The target is a DUF4828 domain-containing protein from Liquorilactobacillus, and the sequence shown may be only one domain of it.

Target sequence: MNISNRYIGKWNFKDDINGRVHILQITKTLNILIDNRELPGKIVHLDEKELLFLDTYGYHLRVDVSEDRPISLFDEADNQVYPVTRCENLGKTEVTKGK

Starting binder, an antibody Fv with each chain numbered sequentially from its first residue: VH: EVQLVESGGGLIQPGGSLRLSCVVSGFTVSSFKMSWIRQAPGKGLEWVSVIPTSGSTGYADSVKGRFTISRDSSQNTLYLQMNSLRAEDTAVYYCARVTRNSIAWGQGTLVTVSS VL: DIQMTQSPSPLSASVGDRVTITCQASQDFGTRVNWYQQKPGKAPKLLIHDTDILEAGVPSRFSGSGSGTDFTFTISSLQPEDIATYYCQQQYGYQITFGGGTKVEIK

The structures and all the effects on binding described here are computed, taken from a structure prediction model's own rating of the interface, and none is measured.

The first candidate carries the light-chain replacement R32V, in CDR-L1. In the baseline, which is the starting binder, light-chain Arg32 makes only slight contact with target Leu39 and Tyr57. Carrying R32V, the binder is predicted to be impaired in binding relative to the baseline, which therefore stays as it is. Val32 keeps a faint contact with Tyr57 and loses the one with Leu39. A likely reason is that valine is shorter than arginine and has neither its charge nor its hydrogen-bonding capacity.

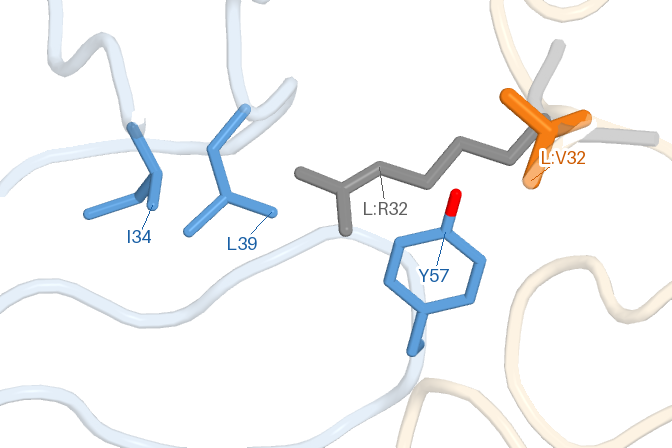
Light-chain R32V, with the old side chain in gray, the new one in orange and target residues Ile34, Leu39 and Tyr57 in blue. Only one of the repeated predictions is pictured each time, with dashes for its possible hydrogen bonds; only those that persist from model to model count as bonds in the text.

Next comes the heavy-chain replacement T99W, in CDR-H3. Thr99 sits lightly against target Tyr59 and Ala77. For the T99W variant, predicted binding to the target probably deteriorates, and by a large margin, so the baseline is kept. The model no longer places the binder with confidence, and no new contacts can be read for Trp99. The inference is one of size: tryptophan is far bulkier than threonine and may not fit where the smaller residue does.

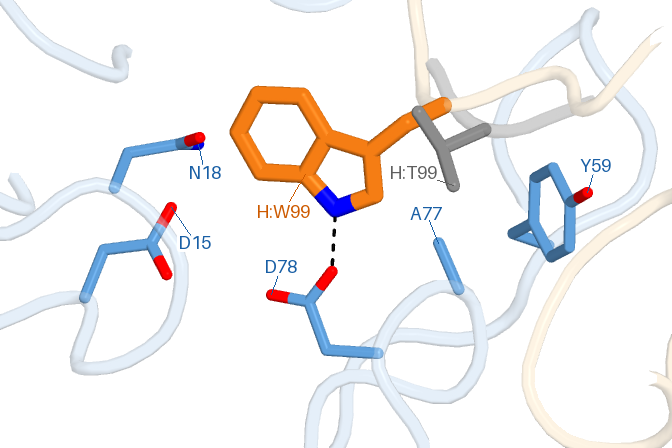
Heavy-chain T99W, shown with target residues Asp15, Asn18, Tyr59, Ala77 and Asp78.

The third candidate has the light-chain replacement D52Q, in CDR-L2. Asp52 forms a salt bridge with target Arg37. What D52Q does, basically, is reduce predicted binding, and the baseline does not change. Gln52 retains only a marginal contact with Arg37. Glutamine is polar but uncharged, so the loss of the ionic pairing probably accounts for the result.

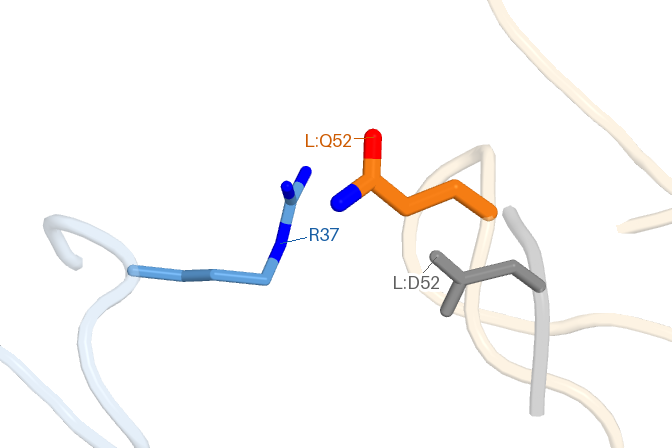
Light-chain D52Q, shown with target residue Arg37.

The same target arginine is also met by light-chain Asp50, in CDR-L2, which here undergoes the replacement D50M. Asp50 forms a salt bridge with Arg37, and its backbone hydrogen-bonds to the same residue. D50M renders the binder much less potent, by prediction, at binding the target, and the baseline stands. Met50 keeps little more than a glancing contact with Arg37, and both the salt bridge and the backbone bond are gone. Methionine has no charge to offer a cationic partner, which is the probable cause.

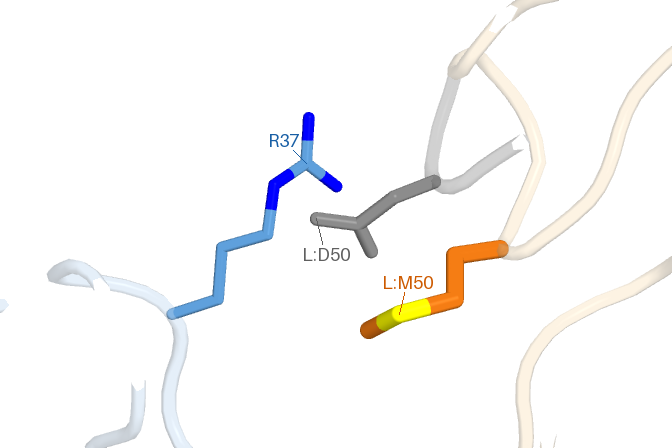
Light-chain D50M, shown with target residue Arg37.

The following candidate carries the light-chain replacement Q91I, in CDR-L3. Gln91 lies against the side of target Tyr57. The Q91I change seems to hurt predicted binding badly, and the baseline is retained. The modelled pose becomes uncertain, so no contacts can be assigned to Ile91. Isoleucine lacks the polar amide of glutamine, and this part of the site may need it.

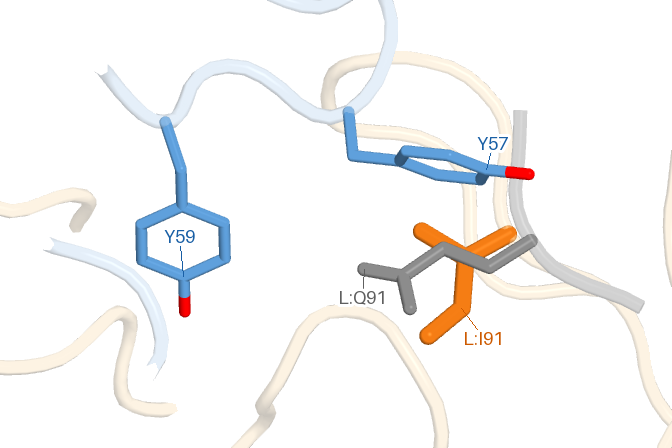
Light-chain Q91I, shown with target residues Tyr57 and Tyr59.

One position along CDR-L3, light-chain Tyr92 rests on target Thr56, and the replacement is Y92P. Y92P leaves the predicted hold of the binder on the target looser than the baseline's, and the baseline goes forward unaltered. Pro92 has no lasting contact with the target. Proline is smaller than tyrosine and has no aromatic ring, so the likely loss is the surface that covers Thr56.

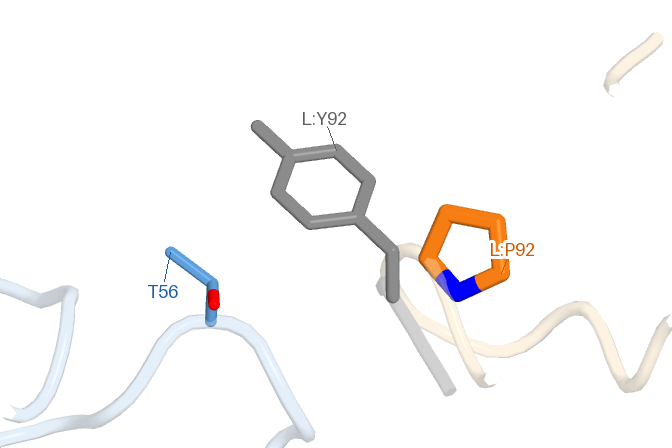
Light-chain Y92P, shown with target residue Thr56.

The next replacement, Y94N, is also in light-chain CDR-L3. Tyr94 has no steady contact with the target. Carrying Y94N, the binder is predicted to be improved in binding relative to the baseline, and it becomes the new baseline. Asn94 has no steady contact either, so the contacts do not explain the gain.

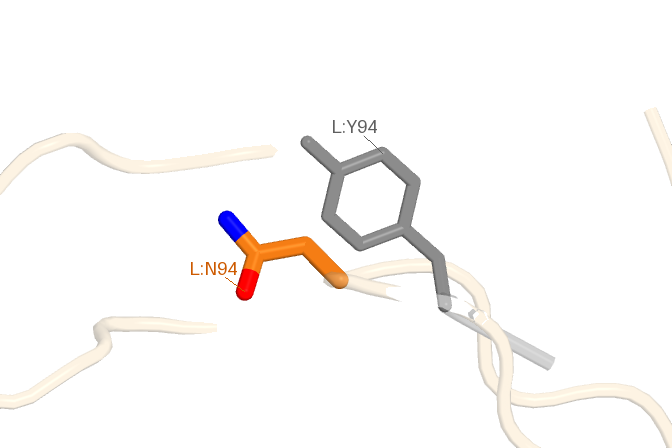
Light-chain Y94N, with no target residue close enough to be drawn.

Heavy-chain position 99 now returns with a different replacement, T99L. In the present baseline the backbone of Thr99 hydrogen-bonds to target Tyr59. For the T99L variant, binding to the target probably improves, again as a prediction, and this candidate becomes the baseline. The backbone of Leu99 keeps the bond to Tyr59, and a backbone-to-backbone hydrogen bond appears between light-chain Gly93 and target Tyr57. Leucine adds nonpolar surface without the bulk of tryptophan, which may be why this residue is accepted here.

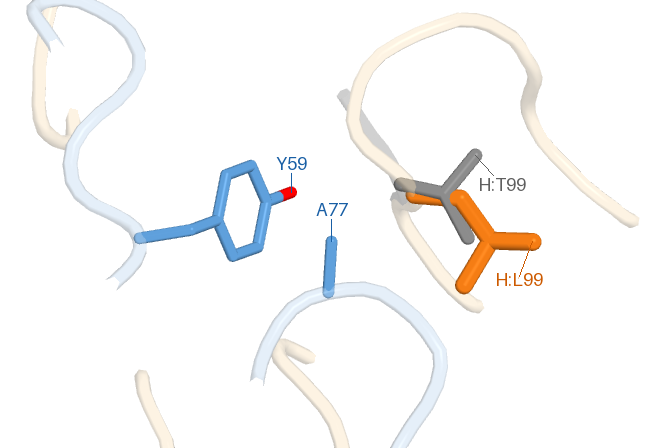
Heavy-chain T99L, shown with target residues Tyr59 and Ala77.

Light-chain position 91 is tried again with Q91L. In the current baseline Gln91 lies against target Tyr57 and Tyr59 and also hydrogen-bonds to Tyr59. What Q91L does, basically, is reduce predicted binding, and the baseline is unchanged. Leu91 still covers both tyrosines, but its hydrogen bond is missing. Two backbone bonds elsewhere disappear as well, from heavy-chain Leu99 to Tyr59 and from light-chain Gly93 to Tyr57. As with Q91I, an aliphatic side chain cannot replace the hydrogen bonding of the amide, and that is the probable weakness.

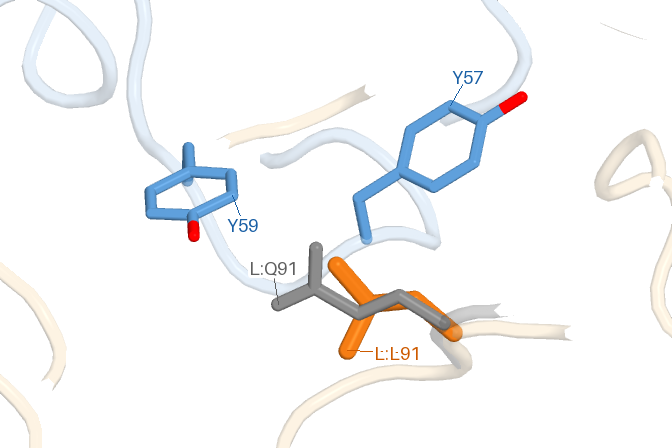
Light-chain Q91L, shown with target residues Tyr57 and Tyr59.

The next candidate combines three replacements: heavy-chain S31Q + R100L and light-chain G30L. Ser31, in CDR-H1, rests on target Asn79. Arg100, in CDR-H3, lies over Leu39, Tyr57, Tyr59 and Ala77 and forms salt bridges with Asp55 and Asp75. Gly30, in CDR-L1, has a slight contact with Pro40. S31Q + R100L + G30L renders the binder far less potent, in the prediction, at binding the target, so the baseline holds. The model gives no dependable placement from which to read contacts. Loss of the arginine's charge is a plausible contributor, but this combination cannot divide the blame.

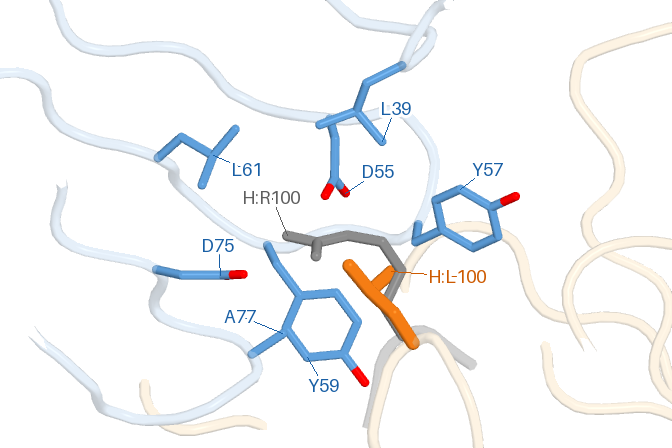
Heavy-chain R100L, laid onto the earlier design's pose, with target residues Leu39, Asp55, Tyr57, Tyr59, Leu61, Asp75 and Ala77.

Another triple follows: heavy-chain R100Q with light-chain D50N + Y92F. Arg100 has the contacts just described, Asp50 pairs with target Arg37 through its salt bridge and backbone bond, and Tyr92 covers Thr56. The R100Q + D50N + Y92F change seems to hurt predicted binding severely, and the baseline remains. No reliable pose emerges, so the new residues cannot be assigned contacts. Two charged residues become neutral amides, which probably matters, though the share of each replacement is unknown.

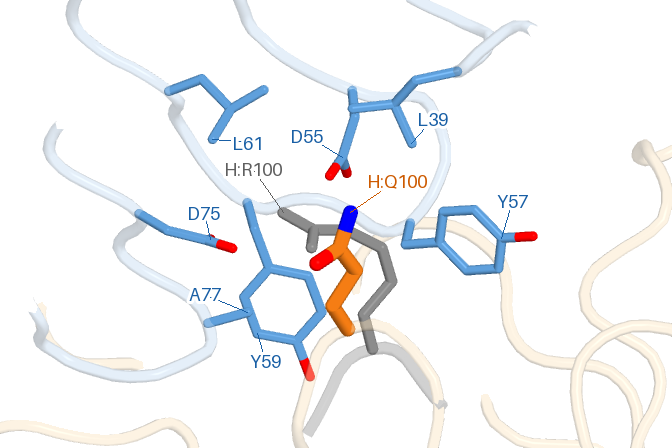
Heavy-chain R100Q, laid onto the earlier design's pose, with target residues Leu39, Asp55, Tyr57, Tyr59, Leu61, Asp75 and Ala77.

Heavy-chain R100L is now made alone. Arg100 still spans Leu39, Tyr57, Tyr59 and Ala77 on the target and bridges to Asp55 and Asp75. R100L leaves the predicted hold of the binder on the target much looser than the baseline's, and the baseline is kept. Once more the complex is not modelled with confidence. This single replacement is thus enough for a large predicted loss. Leucine can offer nonpolar surface but no positive charge to two aspartates, the likeliest explanation.

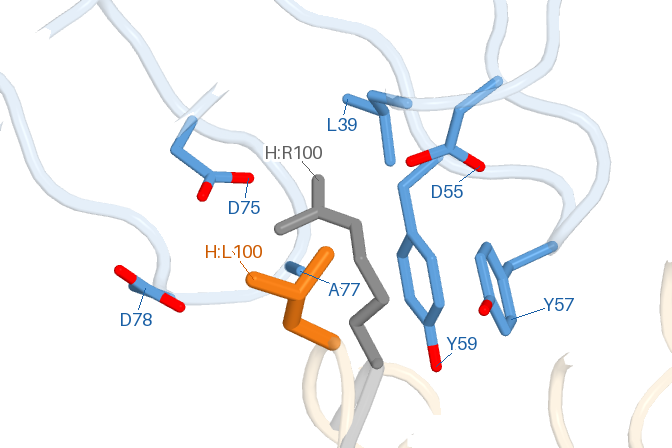
Heavy-chain R100L as a single replacement, laid onto the earlier design's pose, with target residues Leu39, Asp55, Tyr57, Tyr59, Asp75, Ala77 and Asp78.

The next candidate joins heavy-chain S31G with light-chain V33P + G93D. Ser31 rests on target Asn79, Val33 in CDR-L1 has no steady contact, and Gly93 in CDR-L3 forms backbone-to-backbone hydrogen bonds with Thr56 and Tyr57. Carrying S31G + V33P + G93D, the binder is predicted to be improved in binding relative to the baseline, and it takes over as the baseline. Gly31 has only slight contact with Glu76 and Asn79, and Pro33 has none that lasts. Asp93 keeps the backbone bond with Thr56, while the one with Tyr57 now comes from light-chain Asn94. The contacts are rearranged more than enlarged, so they do not clearly explain the gain, and no single replacement can be credited.

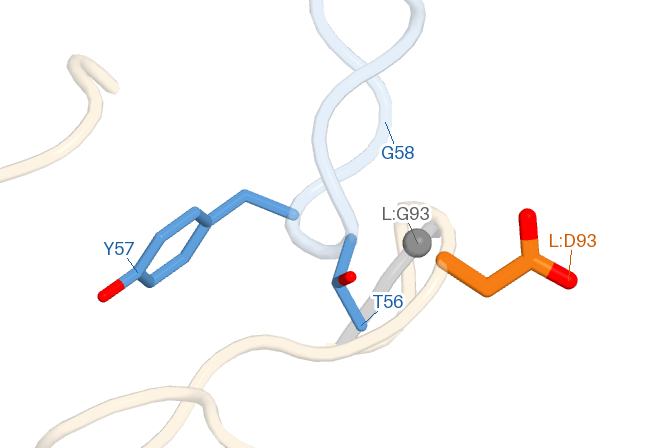
Light-chain G93D, shown with target residues Thr56, Tyr57 and Gly58.

The light-chain replacement F29L, in CDR-L1, is next. Phe29 makes a slight contact with target Thr56. For the F29L variant, predicted binding to the target probably persists about unchanged, and the baseline is not replaced. Leu29 makes the same slight contact. Both side chains are nonpolar, which probably suffices at so marginal a position.

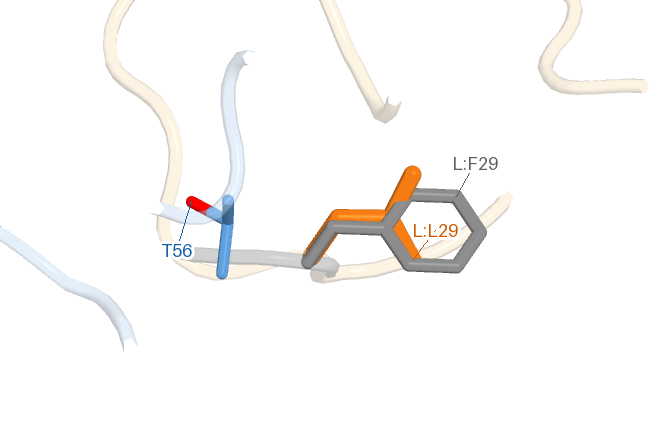
Light-chain F29L, shown with target residue Thr56.

Heavy-chain Arg100 is then exchanged for an aromatic residue, in R100F. The arginine's partners are as before: the surface of Leu39, Tyr57, Tyr59 and Ala77, and the acids Asp55 and Asp75. What R100F does, basically, is reduce predicted binding, by a large margin, and the baseline stays. The modelled placement is again too uncertain to show contacts for Phe100. A ring supplies nonpolar surface, but presumably cannot compensate for the missing charge.

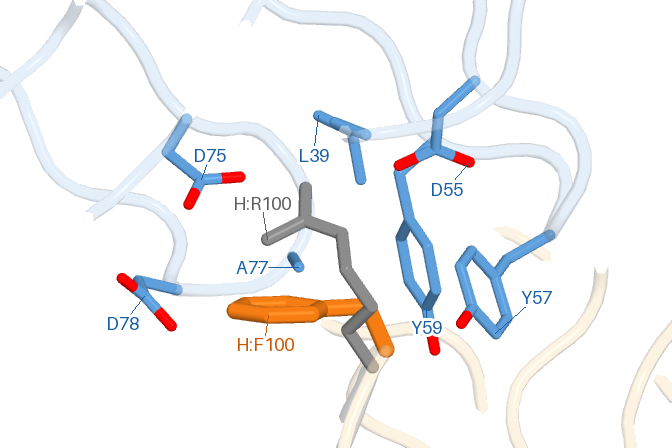
Heavy-chain R100F, laid onto the earlier design's pose, with target residues Leu39, Asp55, Tyr57, Tyr59, Asp75, Ala77 and Asp78.

A further triple joins heavy-chain R100I with light-chain D50K + Y92N. It alters the arginine that bridges to Asp55 and Asp75, the aspartate that pairs with target Arg37, and the tyrosine that covers Thr56. R100I + D50K + Y92N renders the binder far less potent, as predicted, at binding the target, and the baseline persists. No trustworthy contacts can be read. Removing one charge and reversing another, so that lysine would face arginine, probably contributes, but the effects are not separated.

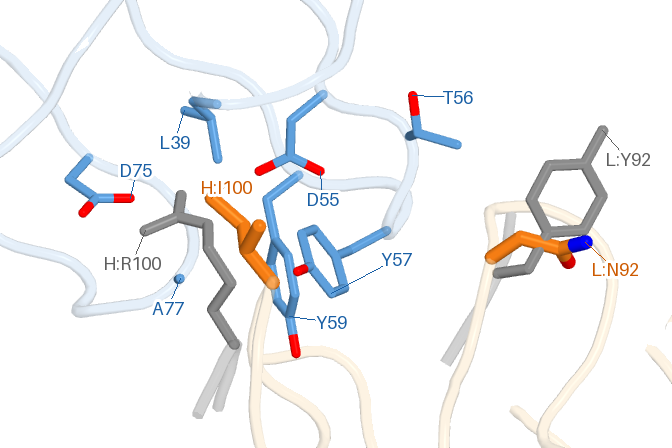
Heavy-chain R100I and light-chain Y92N, laid onto the earlier design's pose, with target residues Leu39, Asp55, Thr56, Tyr57, Tyr59, Asp75 and Ala77.

Light-chain position 94 is revisited with N94D. In the baseline Asn94 forms a backbone-to-backbone hydrogen bond with target Tyr57. The N94D change seems to do next to nothing to predicted binding, and the baseline is left in place. Asp94 makes the same bond. Since the contact belongs to the backbone, the added charge of the side chain probably counts for little.

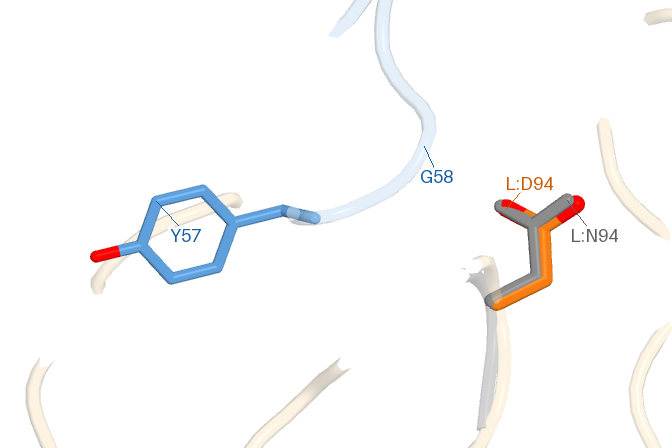
Light-chain N94D, shown with target residues Tyr57 and Gly58.

The best design overall is the baseline that carries heavy-chain S31G + T99L and light-chain V33P + G93D + Y94N, and it is predicted to bind far better than the starting binder.

Final binder, heavy and light chains: VH: EVQLVESGGGLIQPGGSLRLSCVVSGFTVSGFKMSWIRQAPGKGLEWVSVIPTSGSTGYADSVKGRFTISRDSSQNTLYLQMNSLRAEDTAVYYCARVLRNSIAWGQGTLVTVSS VL: DIQMTQSPSPLSASVGDRVTITCQASQDFGTRPNWYQQKPGKAPKLLIHDTDILEAGVPSRFSGSGSGTDFTFTISSLQPEDIATYYCQQQYDNQITFGGGTKVEIK

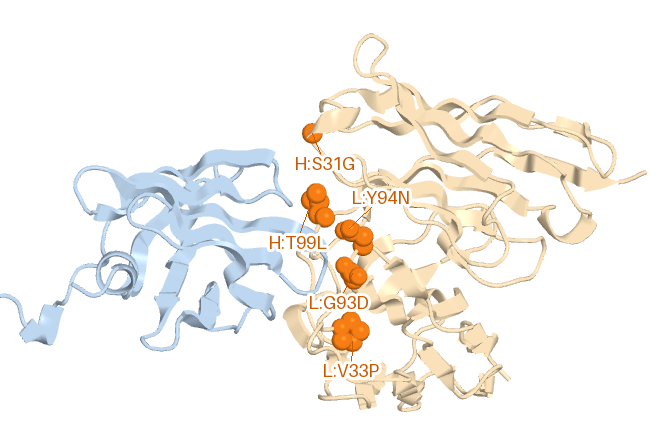
The whole final complex, with the target in pale blue, the binder in pale orange and the side chains that differ from the start as orange spheres.

The predictions favor a binder that answers the charges of this target. At heavy-chain position 100 they favor arginine, which meets Asp55 and Asp75 while covering Leu39, Tyr57, Tyr59 and Ala77. Leucine and phenylalanine each fail there alone, and glutamine and isoleucine appear only in failing combinations. Target Arg37 calls for acidic partners at light-chain positions 50 and 52. Neutral replacements made singly, D50M and D52Q, lower the prediction, whereas asparagine and lysine at position 50 are never isolated.

Around Tyr57 and Tyr59, light-chain position 91 favors glutamine, a polar side chain that can both cover the rings and hydrogen-bond; isoleucine and leucine are best avoided. Heavy-chain position 99 favors leucine over threonine, and tryptophan is to be avoided. Light-chain position 32 favors arginine over valine, and position 92 favors tyrosine over proline, its other replacements being untested alone.

Elsewhere the demands are looser. Light-chain position 94 favors asparagine over tyrosine and accepts aspartate about equally, and position 29 tolerates leucine. Gly31 in the heavy chain and Pro33 and Asp93 in the light chain are favored only as a set. Heavy-chain Phe32, Lys33, Thr53 and Val98 also contact the target in the final model, but none is varied, so their importance remains open.